Client: My target is an XRE family transcriptional regulator from Corynebacterium: MATDNTIIHPDQAHAARILLHVSEKTVGLKSGLGAETIEDFEHGQAELDDAQQEQLRTALEELGADFLPEDADHGYGVRRRYNARKVRALNKWEGEGGPAL

The starting binder is: SEIREIRREYRETRAKERSYQRLLKRLRRKGSKDKVMIAWAERQIEIKQMILAEFRVKFLDLLDAMDQ

Modelled complex:
């Protein structure tokens, strides 16, 4: 049985986008939900059903988000899947016209 | 190789994205009445930006594999 621990919260989704440096339009396209749905959800103006929740989670995880569930001591959260060193390496290569590994 | 192919595709996609950005600026500066062309250019930019975001993750995954 699915639990509330699998649900992406509005502020969690917003934080994920900020961390990933992606727009509502990118997430809307990647998830198939559309940018307006993402915007409305993030601002608390709409709820997502179970299928939409899975689409959102899948899209954000595929873009590099790592969602952290709430536990006894900490609220829910989100972090980048990759450490700062790797992100800095990618950013440097992007400035040079793409990765040249 | 996979790395070379990903780099080529990333650069091509980024160039296309920038090209559509320039097109959109020209259409808006002219006060273009062609709302279909403007919407199309905006959509192309959105698509390319999503693809670029996907390539960023692919490159990060490759970096992770190399650290093993």
């Amino acid at each position: 049985m699915a639990t509330d621990n699998t649900i992406i919260h509005p502020d969690q989704a917003h934080a994920a986008r900020i961390l990933l440096h992606v727009s509502e339009k990118t997430v809307g396209l990647k998830s198939g939900l559309g940018a307006e749905t993402i915007e409305d959800f993030e601002h608390g103006q709409a709820e997502l059903d179970d299928a939409q929740q899975e689409q959102l989670r899948t899209a954000l995880e595929e873009l590099g988000a790592d969602f952290l569930p709430e536990d006894a001591d900490h609220g829910y959260g989100v972090r980048r899947r990759y450490n700062a060193r790797k992100v800095r390496a990618l950013n440097k290569w992007e400035g040079e016209g793409g990765p040249a590994l | 190789s996979e790395i070379r192919e990903i780099r080529r595709e990333y650069r091509e996609t980024r160039a296309k994205e920038r090209s559509y950005q320039r097109l959109l600026k020209r259409l808006r500066r002219k006060g273009s009445k062609d709302k279909v062309m403007i919407a199309w250019a905006e959509r192309q930019i959105e698509i390319k930006q999503m693809i670029l975001a996907e390539f960023r993750v692919k490159f990060l995954d490759l970096l992770d594999a190399m650290d093993q």

Consultant: Every structure and effect I describe comes from a computer prediction, not a measurement.

Client: I'm deciding whether to order a mutant with R to K at position 7, E to D at 46 and M to F at 50. Is it expected to bind better or worse than the start?

Consultant: Better; predicted binding improves. On the binder's first helix, K7 lies against target W93, whereas R7 reached G98, P99 and A100. On the second, D46 still touches target K25 but loses the salt bridge. F50 gives up target T26 and keeps L29 and K30, whose greasy carbons may suit a ring. No edit can take sole credit, and all three carry forward.

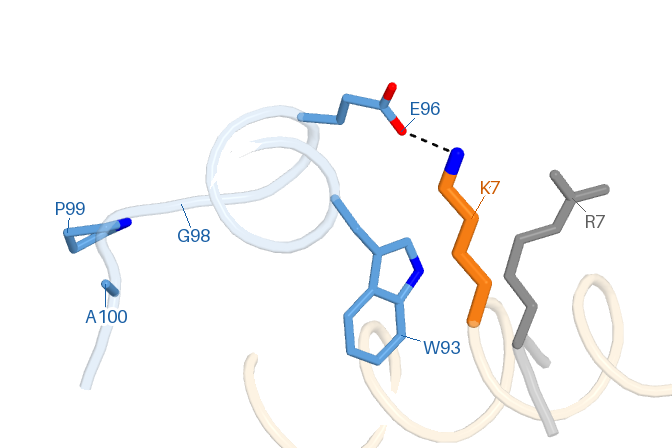
R to K at position 7 near target W93 and G98 to A100, with the old side chain gray, the new one orange and the target blue. Only one of the repeated predictions is pictured each time, with dashes for its possible hydrogen bonds; the discussion ignores those that don't recur across predictions.

Client: Briefly: F to N at position 50, R to L at 56, D to E at 67, and binding?

Consultant: They impair it in the model. Small, polar N50 loses target L29 and K30. L56 cannot form R56's salt bridge to target E94, and E67 keeps a bridge to R85 but not K86. The binder also shifts, and any of these losses could contribute.

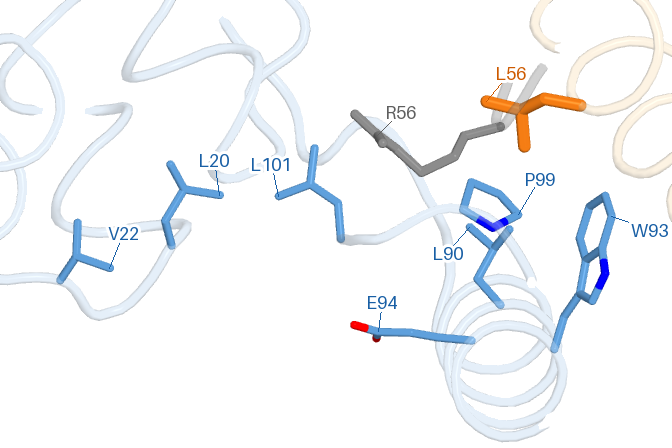
R to L at position 56, with target L90, W93 and E94.

Client: Is binding worse or better with Y to F at position 10?

Consultant: Better, as predicted. The ring still rests against target W93 and E94, though the hydrogen bond to E94 goes with the hydroxyl. I infer that this spot values a nonpolar ring more than that bond. F10 joins the best design so far.

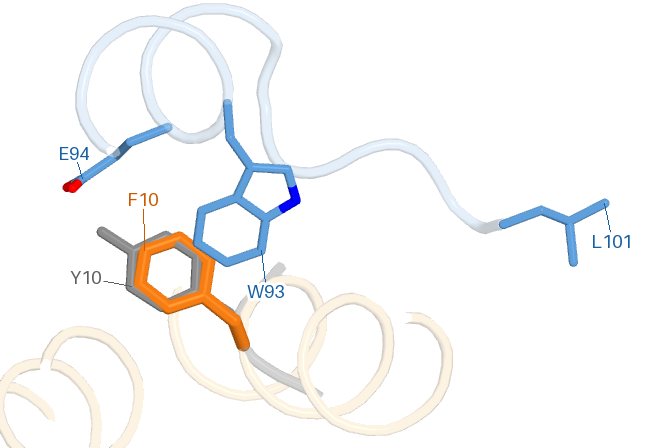
Y to F at position 10, with target W93, E94 and L101.

Client: If the binder carried R to H at position 4, F to Y at 10 and V to F at 57, would binding get stronger?

Consultant: No, it is predicted to weaken sharply, with no reliable placement on the target. R4 had no lasting contact, and earlier designs tolerated Y10. That casts suspicion on F57, which may be too bulky where valine met target L63.

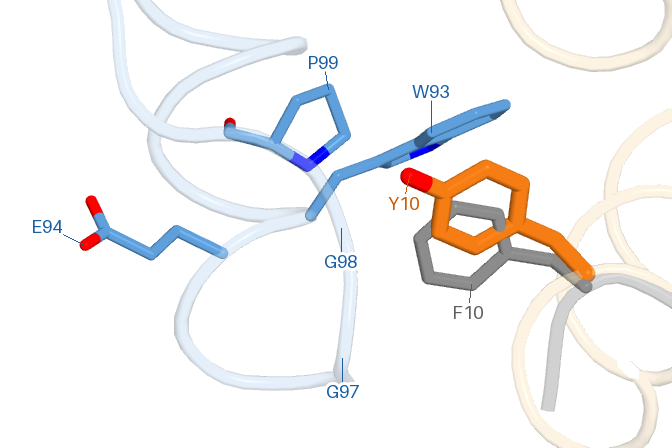
F to Y at position 10, with target W93 and E94.

Client: Suppose I order D to E at position 61. Better or worse than the best design so far?

Consultant: Worse; predicted binding drops. D61 makes a salt bridge with target R81 and a hydrogen bond with Y82, and E61 holds neither. The charge is unchanged, so the extra length probably misplaces the acid.

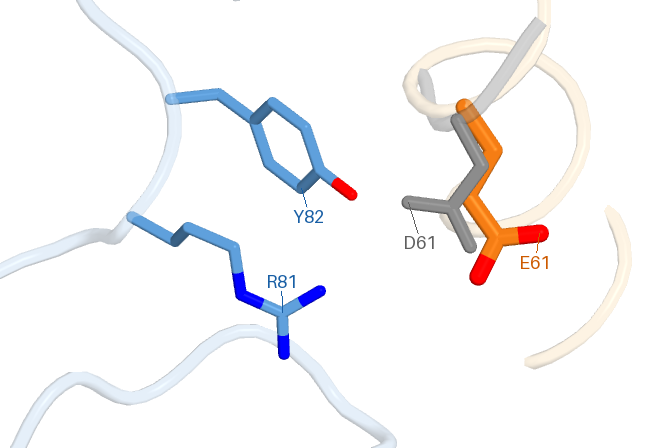
D to E at position 61, with target R81 and Y82.

Client: Briefly: R to F at position 4, E to K at 54 and D to E at 61?

Consultant: They badly impair predicted binding. Position 4 stays away from the target, and E61 only grazes Y82. K54 replaces a salt bridge to target K30 with a like charge, which plausibly adds to the cost of E61.

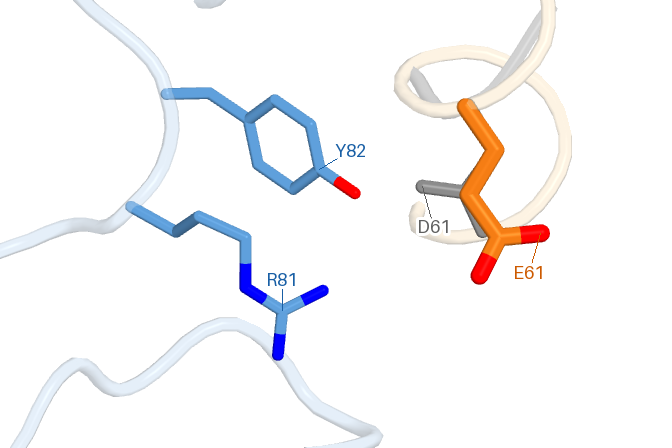
D to E at position 61, shown beside target R81 and Y82.

Client: Is binding worse or better with R to V at position 11, D to E at 61 and M to A at 66?

Consultant: Better, the model says. R11 only brushed target G97, neither V11 nor A66 has a lasting contact, and E61 again loses the bonds to R81 and Y82. Binder K7 gains a hydrogen bond to the backbone of target W93, but the edited residues' contacts don't explain the gain. Since E61 hurt alone, the benefit presumably involves the other edits. All three carry forward.

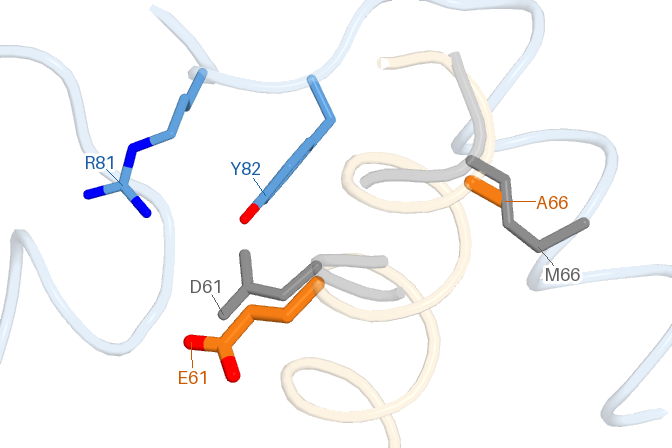
D to E at position 61 and M to A at 66, with target R81 and Y82.

Client: With K to F at position 7, F to K at 10 and D to Q at 46, would binding get stronger?

Consultant: No, it is expected to weaken greatly. F7 still touches target W93 but loses the hydrogen bonds to the backbone of W93 and E96. K10 bonds to W93's backbone but leaves E94, while Q46 stays against K25. The binder shifts and loses its D64 bridge to target K86. Lysine and ring apparently cannot simply trade places.

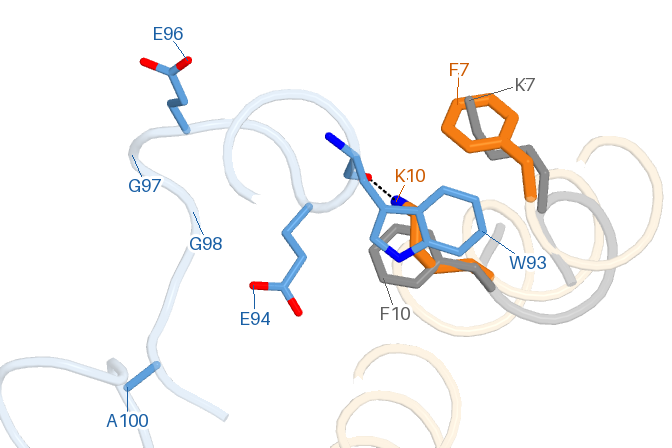
K to F at position 7 and F to K at 10, with target W93, E94 and E96.

Client: I'm considering L to A at binder position 63. Does it beat the best design so far?

Consultant: No, predicted binding drops steeply, and the model cannot settle on a complex. The leucine lay against target K86. Alanine is probably too short to cover that lysine's carbon chain, and may also support the binder's fold less well.

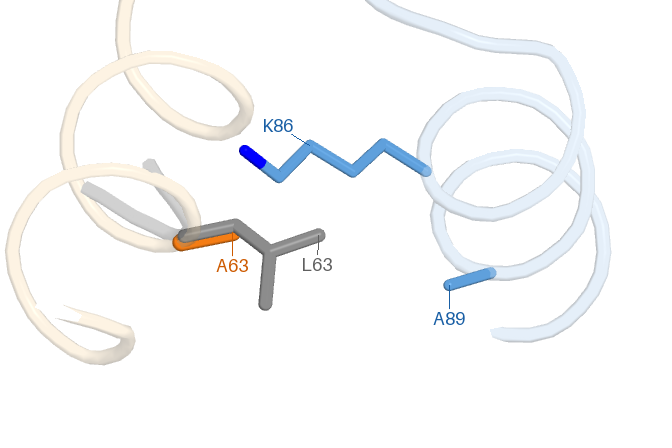
L to A at binder position 63, with target K86 and A89.

Client: Briefly: R to L at position 56, V to A at 57 and F to Y at 59?

Consultant: They severely impair predicted binding, leaving no trustworthy arrangement. Leucine cannot supply R56's bridge to target E94, alanine offers less surface to target L63, and tyrosine brings a hydroxyl to the nonpolar patch of A89, L90 and W93. I can't apportion the damage.

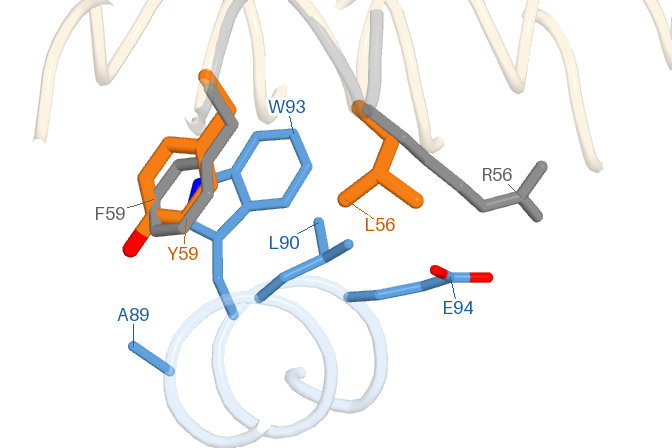
F to Y at position 59 and R to L at 56, overlaid on the earlier design's pose, with target A89, L90, W93 and E94.

Client: Is binding worse or better with F to E at position 50?

Consultant: Far worse in the prediction, with no dependable docking. F50 covered target L29 and K30. Although an acid might seem a match for K30, this site appears to need nonpolar surface, as methionine and phenylalanine both provided.

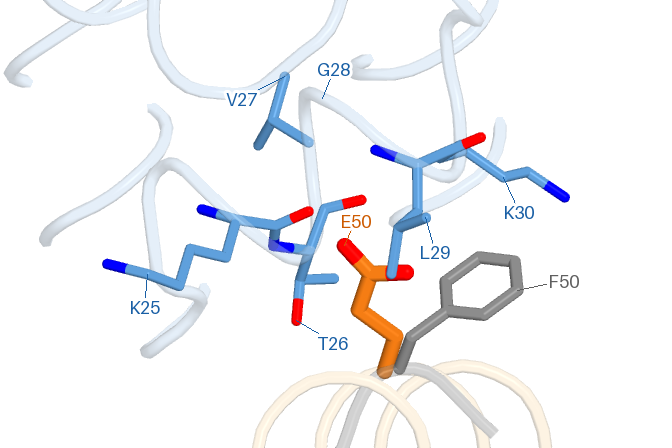
F to E at position 50, overlaid on the earlier design's pose, with target K25, L29 and K30.

Client: If the binder carried K to V at position 7, would binding get stronger?

Consultant: No, modelled binding would weaken greatly. Valine still touches target W93, but its side chain cannot hydrogen-bond to the backbone of W93 or E96. The binder shifts, and its V57 and L60 lose contacts. A long hydrogen-bond donor here seems to help position the whole binder.

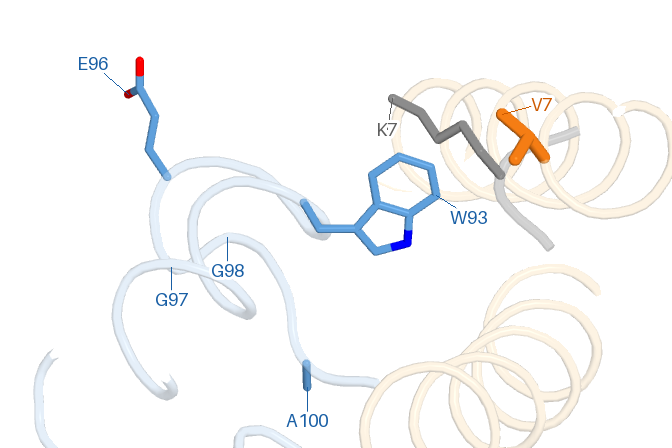
K to V at position 7, with target W93 and E96.

Client: What if I order I to Y at position 6, E to Y at 54 and D to E at 64?

Consultant: Predicted binding is far worse, and the placement is uncertain. I6 touched target W93, E54 paired with K30, and D64 met Y82 and bridged to K86. Added bulk, lost charge or a longer acid could each be responsible.

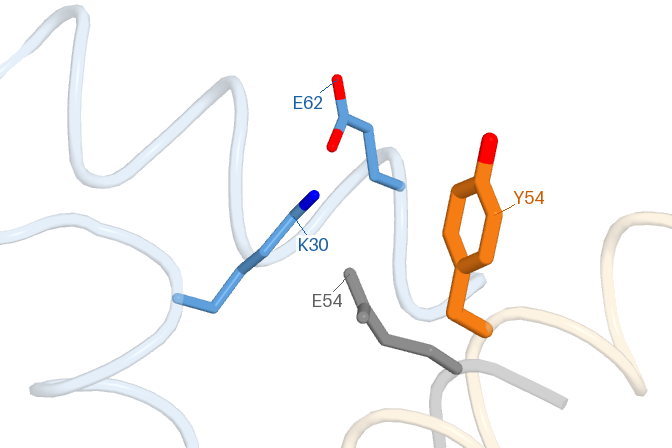
E to Y at position 54, with target K30 and E62.

Client: Briefly: R to M at position 4, R to N at 14 and F to Y at 59?

Consultant: They heavily impair predicted binding, and no convincing complex emerges. R4 had no lasting contact, but neutral N14 cannot replace R14's salt bridge to target E94. Y59 again brings a hydroxyl toward target A89, L90 and W93, though never as a lone edit.

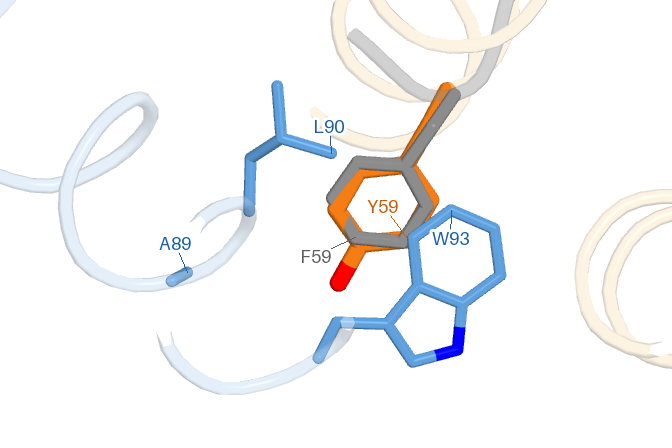
F to Y at position 59, with target A89, L90 and W93.

Client: Is binding worse or better with R to E at position 4, F to P at 50 and E to D at 61?

Consultant: Much worse, by prediction, with no clear binding arrangement. Position 4 was off the interface, and D61 restores a residue that once bonded to target R81 and Y82. Proline is the likeliest cause, since it removes the ring from target L29 and K30 and tends to break helices.

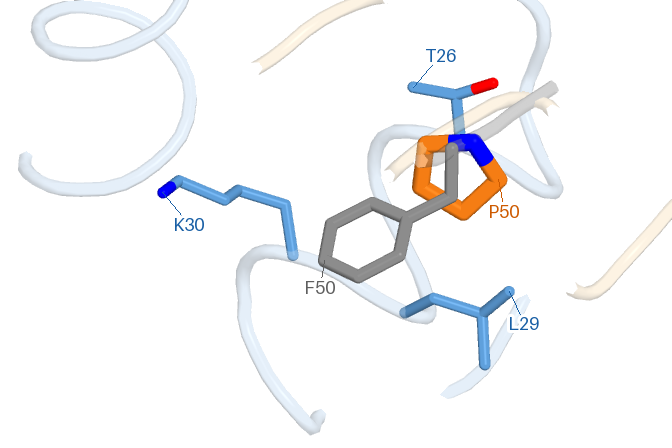
F to P at position 50, with target T26, L29 and K30.

Client: With F to Y at position 50, L to Y at 60 and D to N at 67, would binding get stronger?

Consultant: No, it is computed to weaken drastically, without a credible pose. Y50 adds a hydroxyl near target L29. Y60 may crowd the space leucine filled among target Y82, K86 and L90, and N67 lacks the charge that paired with R85 and K86. Their effects can't be separated.

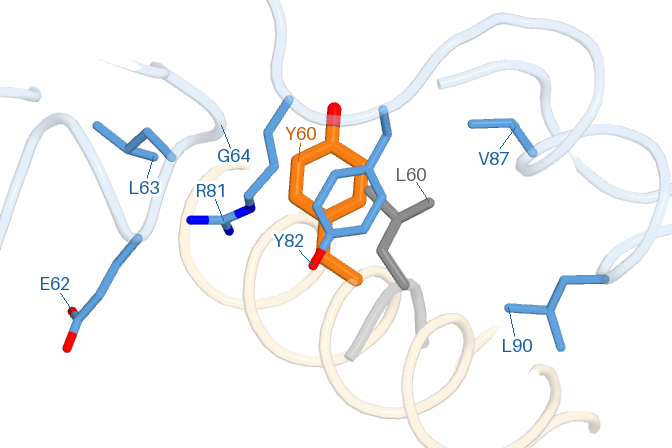
L to Y at position 60, with target Y82, V87 and L90.

Client: Which design comes out best?

Consultant: The one carrying K7, F10, V11, D46, F50, E61 and A66. It has a confident modelled interface and is predicted to bind far better than the start: SEIREIKREFVETRAKERSYQRLLKRLRRKGSKDKVMIAWAERQIDIKQFILAEFRVKFLELLDAADQ

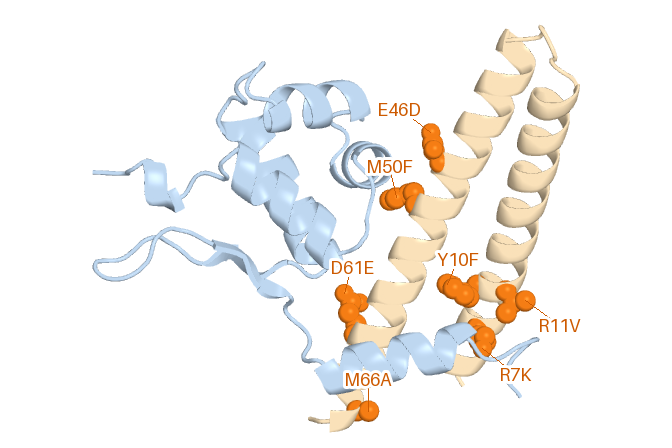
The final complex, with the target pale blue, the binder pale orange and side chains that differ from the start as orange spheres.

Client: So what does this target want from a binder?

Consultant: The predictions favor a long hydrogen-bond donor, lysine, at binder position 7, phenylalanine at 10 beside target W93, a large nonpolar side chain at 50 against L29 and K30, and leucine at 63 against K86. Single edits support each of these.

Contacts and combined edits also suggest keeping nonpolar I3, I6, V57, F59 and L60, with R14 and R56 facing target E94, and acids at 54, 64 and 67 facing K30, R85 and K86. At 61, aspartate does better in isolation, although the best design carries glutamate.

The predictions argue against valine at 7, an acid at 50 and alanine at 63. Less directly, they discourage proline at 50, extra bulk at 57 or 60, a hydroxyl at 59, and removing or reversing the paired charges.